# A nanobody against an ArsR/SmtB family metalloregulator

The surface covered by this nanobody consists of helical segments and a short loop on a bacterial transcription factor of the ArsR/SmtB metalloregulator family. It mixes aliphatic side chains with polar and charged ones. All structures described here, and all gains, losses and ties in binding, come from computation rather than measurement.

Target sequence: MDIDEGHGSRNADKGKASPIAGELEREDVVRRTAELFGVLSDPTRLKIINVLSRAELCVGDIAKTVGASDSAVSHQLRVLRNMKVVEHRREGKMALYSLRDKHIKRILEQGLGHVQE

Starting nanobody: DVQLQESGGGSVQAGGSLTLSCTASGLTNGPYIYGWYRQAPGKERELIATIIVESTINYKDSVQGRFIITRDNTGDNTKSTVTLQMNRLKPEDTAVYYCNTRRVSTFESTWGQGTRVTVSS

This is the structural model for those sequences.
Amino acid sequence: MDIDEGHGSRNADKGKASPIAGELEREDVVRRTAELFGVLSDPTRLKIINVLSRAELCVGDIAKTVGASDSAVSHQLRVLRNMKVVEHRREGKMALYSLRDKHIKRILEQGLGHVQE
Amino acid sequence: DVQLQESGGGSVQAGGSLTLSCTASGLTNGPYIYGWYRQAPGKERELIATIIVESTINYKDSVQGRFIITRDNTGDNTKSTVTLQMNRLKPEDTAVYYCNTRRVSTFESTWGQGTRVTVSS
Repeated sequence: MDIDEGHGSRNADKGKASPIAGELEREDVVRRTAELFGVLSDPTRLKIINVLSRAELCVGDIAKTVGASDSAVSHQLRVLRNMKVVEHRREGKMALYSLRDKHIKRILEQGLGHVQE
Repeated sequence: DVQLQESGGGSVQAGGSLTLSCTASGLTNGPYIYGWYRQAPGKERELIATIIVESTINYKDSVQGRFIITRDNTGDNTKSTVTLQMNRLKPEDTAVYYCNTRRVSTFESTWGQGTRVTVSS
């Protein structure tokens, strides 16, 4: 591992990372991808993602729809937001949740397609 | 098994209105997410209106204010009719319109056969 302290990478070889730095970046992508699938491995979180793939909803409406308590859904939304799976916006006093981007929706649909074949 | 039958499509001049109807049967314990999708020639199918739990409704921006989704509230839990009132139609609304149900608990989706809407200028 190249541990040249903090100053070499800014000044080294304009625009090109070392082979070690490039390998670490690829390993980090693998790790973050694994973490995403870990977050998606829970049936309750999948139900929340399923609903949010079709609508923007507040915690209470998500809870009614998936059949869970407001507090359980709120905790799951915190997990999903920390992993950048969902986002929210304020509308008056309500937070309205939605999927962050089309990638999560596509992952869900591909997974559902696979297990239903 | 859930079965869907769409109706109400046809040809209309720009500025006109059409009402699409989707009759769902064979429904079981819910809840279900009901939606209208459309697919224009050469384009991907897109979700344009959703109704979930009694009255939670979402619209795609391009139809907001012109289209109205409603669902009847009958005493027969095995059936439901979902309606899409389409007003001030534009040529770009020309597409095959599909009704969809998705069961929340199992993620099972059922599609109708589609109903064609043509809006001429």

Residues are numbered sequentially along each chain, without an antibody numbering scheme. Every swap is made in the binder, and each mutant is compared with the parent sequence, meaning the best design so far.

(1) P31E/I52L/N58K alters three contacts with the target: Pro31 (CDR1) rests on Thr65, Ile52 (CDR2) on Leu57 and Thr65, and Asn58 (CDR2) on Ala55, with a hydrogen bond to the Glu56 backbone. The mutant is likely a far poorer binder than the parent sequence. No reliable pose emerges, and no single swap can be blamed.

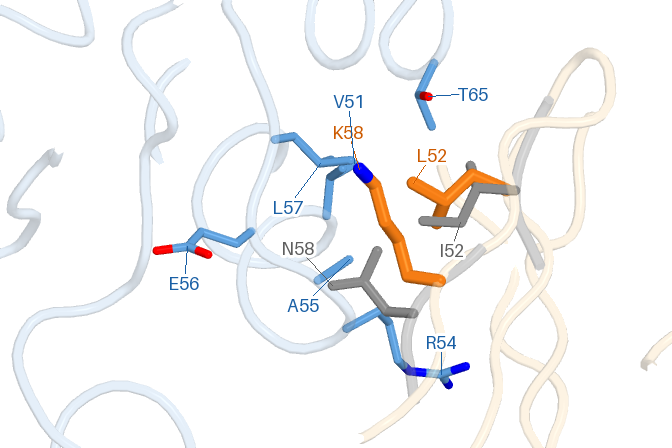
I52L and N58K near target Ala55, Glu56, Leu57 and Thr65, with old side chains gray, new ones orange and target residues blue. Throughout, dashed lines are the polar contacts of just the one model drawn; the text follows the consensus of the predictions, so the two can differ.

(2) I52N/V53P/N100D replaces Ile52, its neighbour Val53, which grazes target Thr65, and Asn100 (CDR3), which hydrogen-bonds to target Arg54. The binder's predicted hold loosens greatly. The complex cannot be placed with confidence; a polar side chain at the largely nonpolar contact of position 52 is one possible cause.

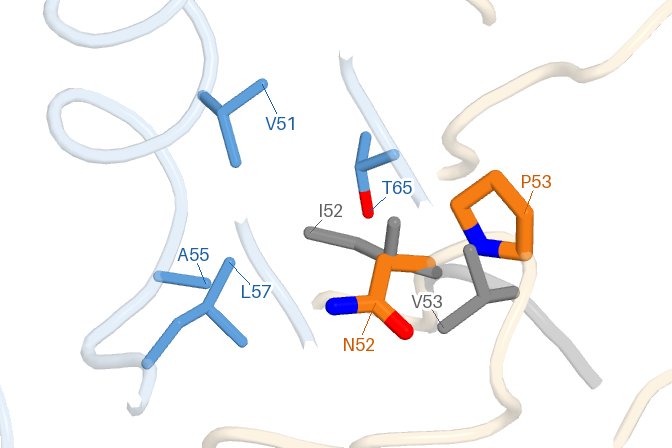
I52N and V53P, laid onto the parent pose, near target Leu57 and Thr65.

(3) I33V removes one carbon from a CDR1 side chain lying against target Val51 and Arg54. The swap is predicted to hinder binding severely. No dependable pose remains, suggesting that the extra carbon supports packing in this particular background.

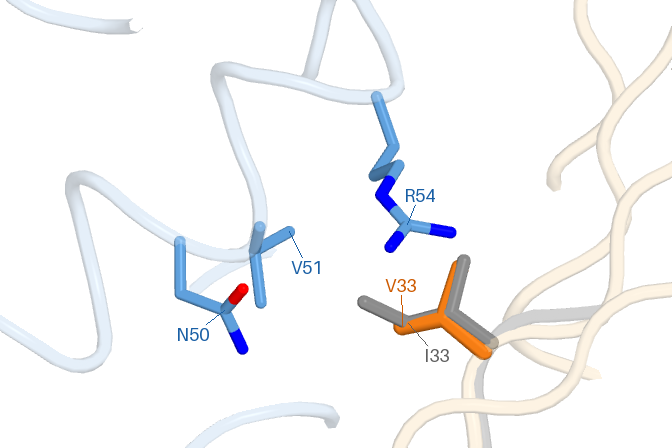
I33V beside target Asn50, Val51 and Arg54.

(4) E108R reverses the charge of a CDR3 residue with no steady target contact. Binding is expected to decrease relative to the parent sequence. The pose becomes uncertain, which direct contacts do not explain.

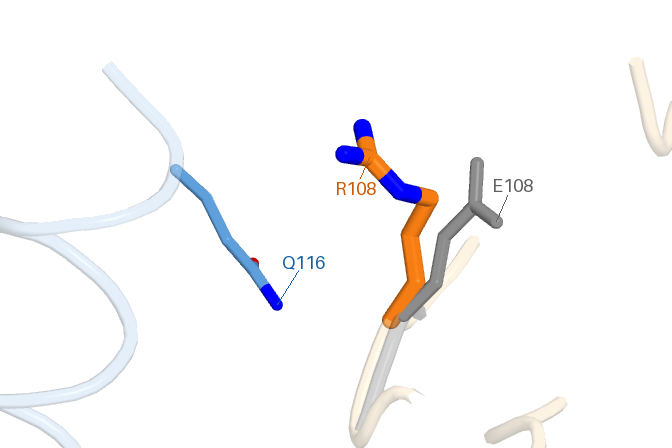
E108R near target Gln116.

(5) I33L/F107G/E108Y changes Ile33 and Glu108 together with Phe107 (CDR3), which covers target Leu46, Lys47, Asn50, Leu108 and Leu112. Predicted affinity is lowered sharply. No convincing complex forms. Glycine would leave that largely hydrophobic patch bare, although the other swaps may contribute.

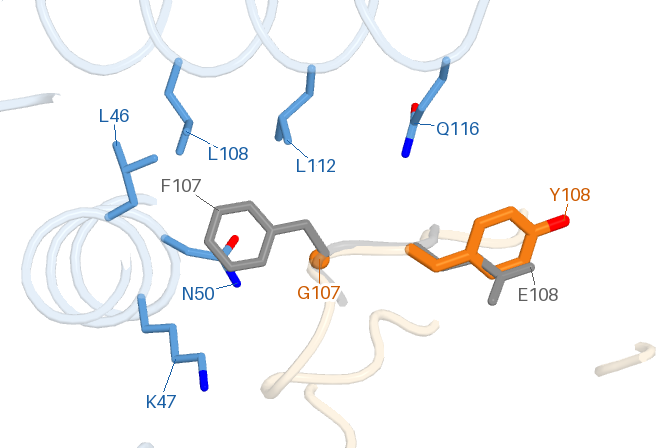
F107G and E108Y, laid onto the parent pose, near target Leu46, Lys47, Leu108 and Leu112.

(6) V53L lengthens the CDR2 residue that only brushes target Thr65. The mutant is likely a better binder and becomes the parent sequence. Leu53 reaches target Asp61 and Lys64, so the gain plausibly comes from additional packing along that helix.

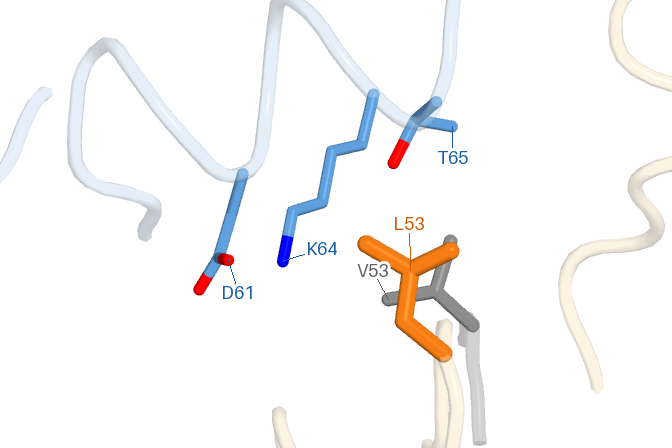
V53L beside target Asp61, Lys64 and Thr65.

(7) V104T exchanges a methyl for a hydroxyl where CDR3 meets target Val51, Thr65 and Val66. The modelled hold weakens greatly, and no reliable pose is found. Because threonine and valine are similar in shape, the likely cost is a polar group in a nonpolar site.

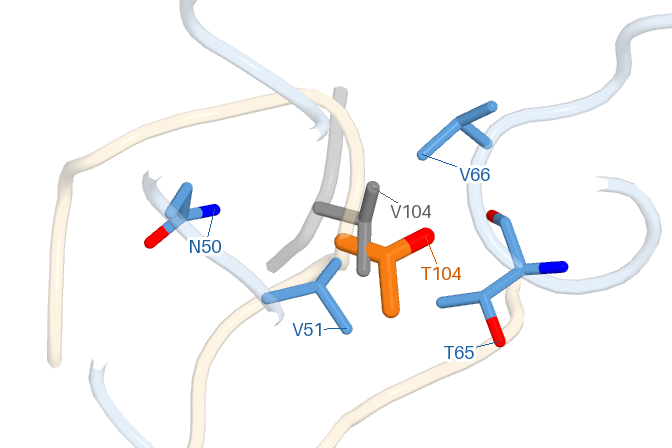
V104T, laid onto the parent pose, among target Val51, Thr65 and Val66.

(8) R102L replaces a CDR3 arginine that hydrogen-bonds to target Asn50 and forms a salt bridge with target Glu109, but also lies against the similarly charged Arg54. The swap is predicted to help binding greatly and is carried forward. Leu102 still rests on Arg54, while the polar bonds disappear, as does a hydrogen bond from framework Tyr37 to Arg54. Relief of charge repulsion apparently outweighs these losses.

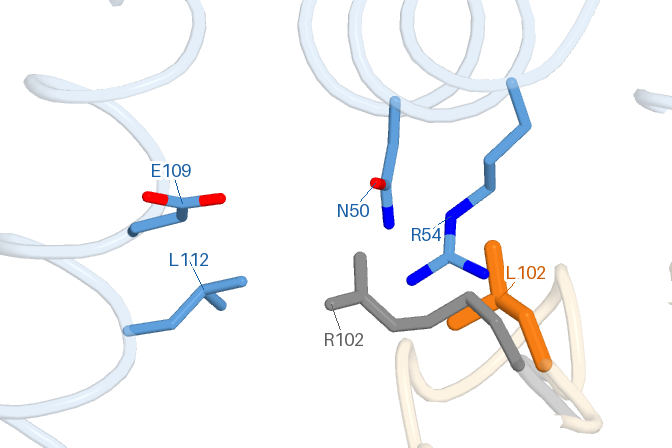
R102L near target Asn50, Arg54 and Glu109.

(9) I33F/L53P/L102D alters Ile33, on target Val51 and Arg54, Leu53, on target Lys64, and Leu102, on target Arg54. Binding is expected to fall below that of the parent sequence. Phe33 and Pro53 reach target Thr65, and Asp102 gains a salt bridge with Arg54 and a hydrogen bond to Asn50. However, binder Thr50 and Thr56 lose hydrogen bonds to the Arg54 backbone and Asp61, respectively, and Pro31 leaves Thr65. This rearrangement may cost more than the new contacts supply.

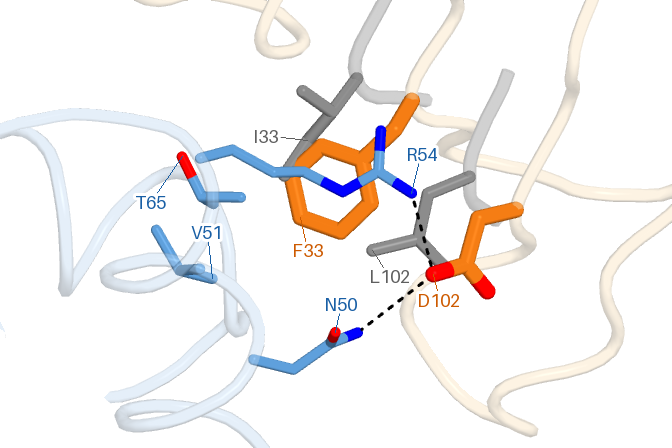
I33F and L102D near target Asn50, Val51, Arg54 and Thr65.

(10) S109R replaces a CDR3 serine that has only marginal contact with target Arg54. Computed affinity drops steeply. The pose is no longer dependable, plausibly because a bulky positive side chain is again placed near Arg54.

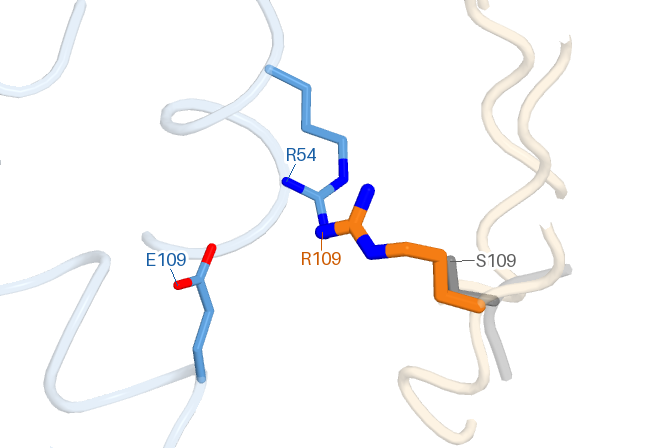
S109R near target Arg54 and Glu109.

(11) T56I changes a CDR2 residue that touches target Leu57 and hydrogen-bonds to target Asp61. The mutant is likely on par with the parent sequence, which is retained. Ile56 lies against Asp61 without the hydrogen bond, and binder Pro31 and Val104 lose some packing. The bond therefore seems dispensable.

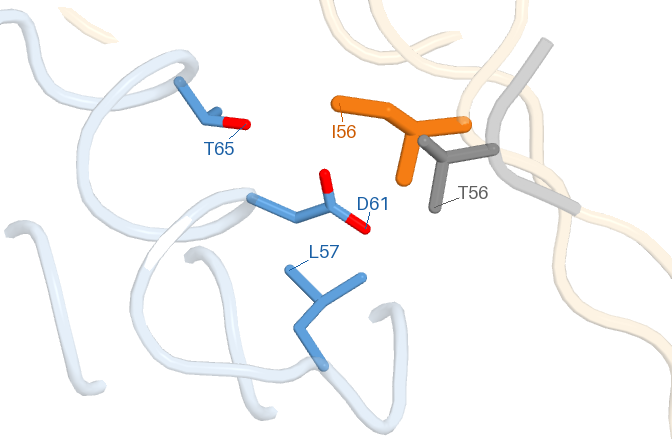
T56I beside target Leu57 and Asp61.

(12) I33V/T56I/F107L combines two earlier swaps with a smaller residue at 107, where phenylalanine contacts target Leu46, Lys47, Asn50 and Leu112. The predicted hold tightens, and this mutant becomes the parent sequence. Leu107 keeps all four partners, Val33 retains only Arg54, and Ile56 rests on Asp61. These contacts do not explain the gain, and F107L is never tested alone. Since I33V fares so poorly in mutant 3, its effect appears to depend on the surrounding sequence.

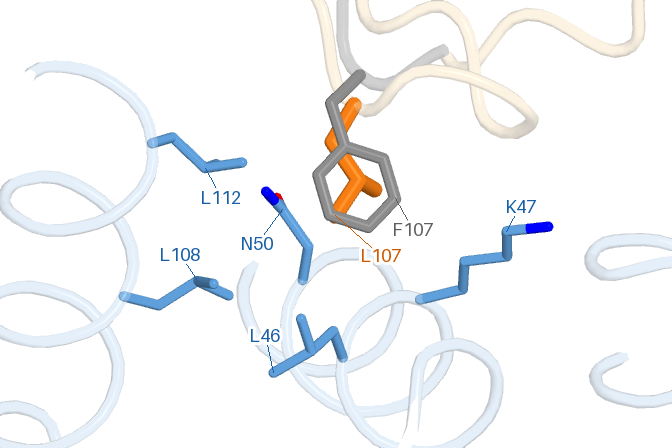
F107L among target Leu46, Lys47, Asn50 and Leu112.

(13) P31L/L53F/L102F enlarges Pro31, on target Thr65, Leu53, now just skimming target Lys64, and Leu102, on target Asn50 and Arg54. The combination is predicted to hinder binding. Leu31 and Phe102 keep the same partners, Phe53 lies on Lys64 and Thr65, and framework Glu44 gains a salt bridge with target Lys102. The added contacts offer no explanation for the decline.

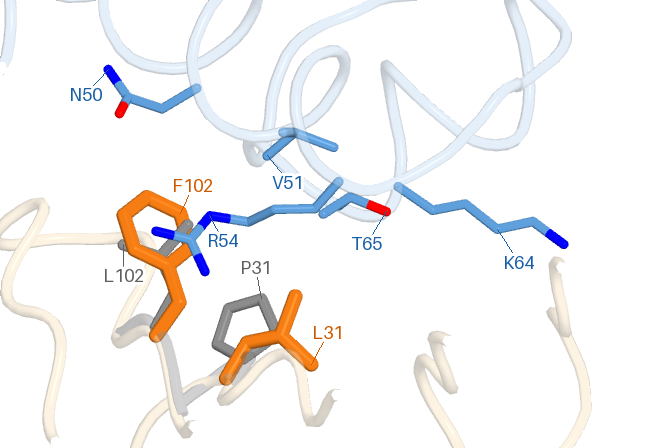
L102F and P31L near target Asn50, Arg54 and Thr65.

(14) I52F/N58S/L107M replaces Ile52, on target Leu57 and Thr65, Asn58, on target Ala55 and Glu56, and Leu107, on the patch around target Leu46. Binding is expected to decrease greatly. No trustworthy pose results. Crowding at 52 or loss of the Asn58 hydrogen bond could contribute, but the three swaps cannot be separated.

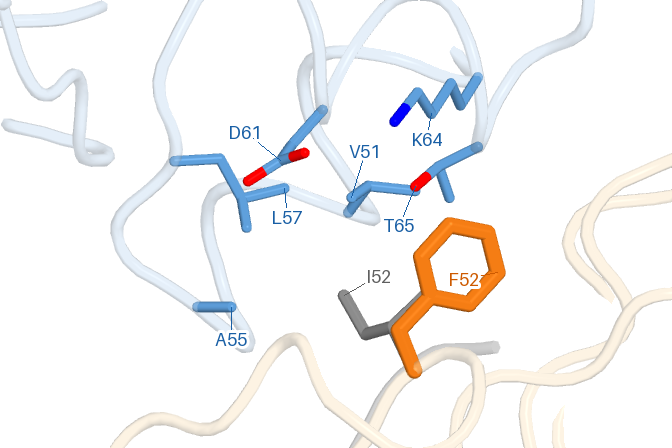
I52F, laid onto the parent pose, near target Val51, Leu57 and Thr65.

(15) I56T restores threonine where isoleucine rests on target Asp61. Predicted affinity is essentially unchanged, and the parent sequence keeps Ile56. Thr56 regains target Leu57 and its hydrogen bond to Asp61, which binder Leu53 also touches again. As in mutant 11, either residue serves, suggesting that T56I contributes little to the gain in mutant 12.

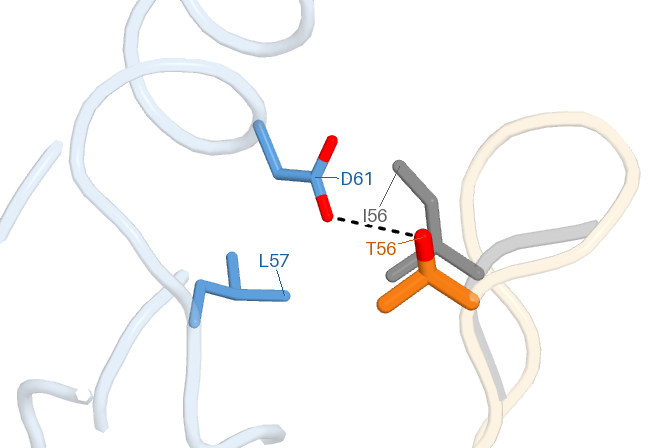
I56T beside target Leu57 and Asp61.

(16) V33P/I52V/L53I changes Val33, on target Arg54, Ile52, on target Leu57 and Thr65, and Leu53, at the edge of target Lys64. The mutant is likely a much poorer binder than the parent sequence. Pro33 abandons Arg54 and merely grazes Thr65, Val52 loses Leu57, and binder Asn58 stops packing against Glu56. Ile53 reaches Lys64 and Thr65, but this apparently cannot offset the thinner packing elsewhere.

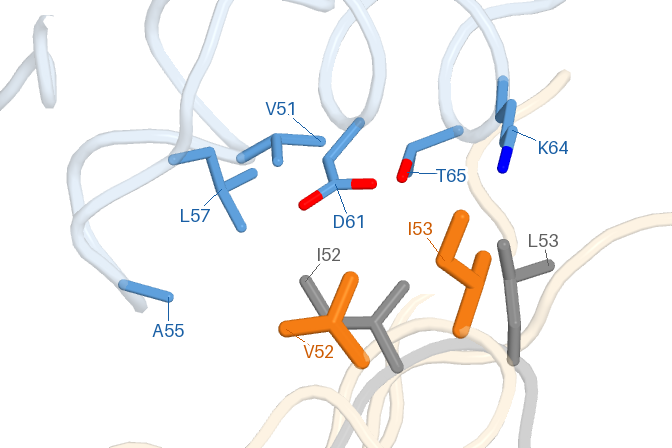
I52V and L53I near target Leu57, Lys64 and Thr65.

(17) V33I/N58P/S109V alters Val33 and Ser109, both near target Arg54, and Asn58, which hydrogen-bonds to the target Glu56 backbone. The computed hold loosens greatly. Ile33 regains target Val51 and binder Tyr37 bonds to Arg54 again, while Val109 scarcely touches it. Pro58 keeps only Ala55, and binder Pro31 and Thr50 lose packing. Proline cannot donate a hydrogen bond and may distort the strand, making it a plausible but unproven cause.

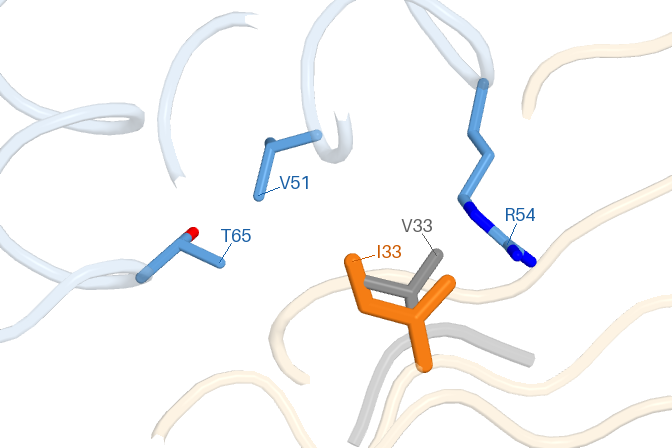
V33I beside target Val51, Arg54 and Thr65.

(18) L102K replaces the leucine lying on target Asn50 and Arg54. The swap is predicted to hinder binding severely and yields no reliable pose. Together with mutant 8, this suggests that positive charge is poorly tolerated beside Arg54.

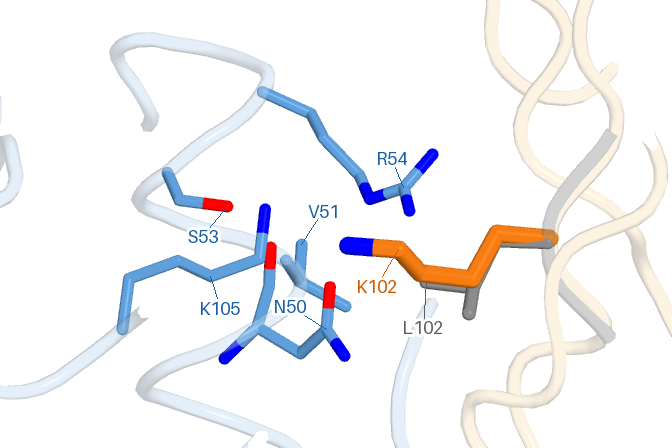
L102K, laid onto the parent pose, near target Asn50, Arg54 and Lys105.

The best design overall is mutant 12, which carries I33V/V53L/T56I/R102L/F107L. Its interface is modelled with confidence, and it is predicted to bind far better than the starting nanobody.

Final sequence: DVQLQESGGGSVQAGGSLTLSCTASGLTNGPYVYGWYRQAPGKERELIATIILESIINYKDSVQGRFIITRDNTGDNTKSTVTLQMNRLKPEDTAVYYCNTLRVSTLESTWGQGTRVTVSS

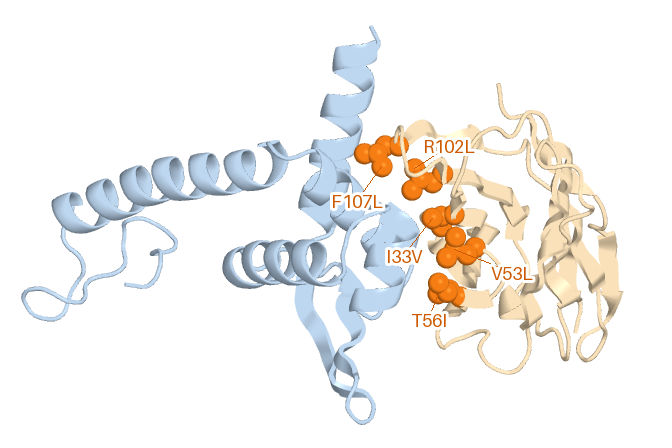
The final complex, with the target pale blue, the binder pale orange and side chains that differ from the start as orange spheres.

The predictions favor a binder that surrounds target Arg54 with uncharged residues: Val33, framework Leu47 and Leu102 for packing, and Thr50 and Asn100 for hydrogen bonds. They also favor aliphatic side chains at 104, against target Val51, Thr65 and Val66, and at 107, against target Leu46 and Leu112. In CDR2, leucine is preferred to valine at 53, while 56 accepts threonine or isoleucine. Ile52 and Asn58, which engage the target loop, are best retained, although they are only ever changed alongside other residues. Position 33 needs to be judged in its sequence context. The main features to avoid are positive charge at binder positions 102, 108 and 109, a polar group at 104 and, more tentatively, glycine at 107.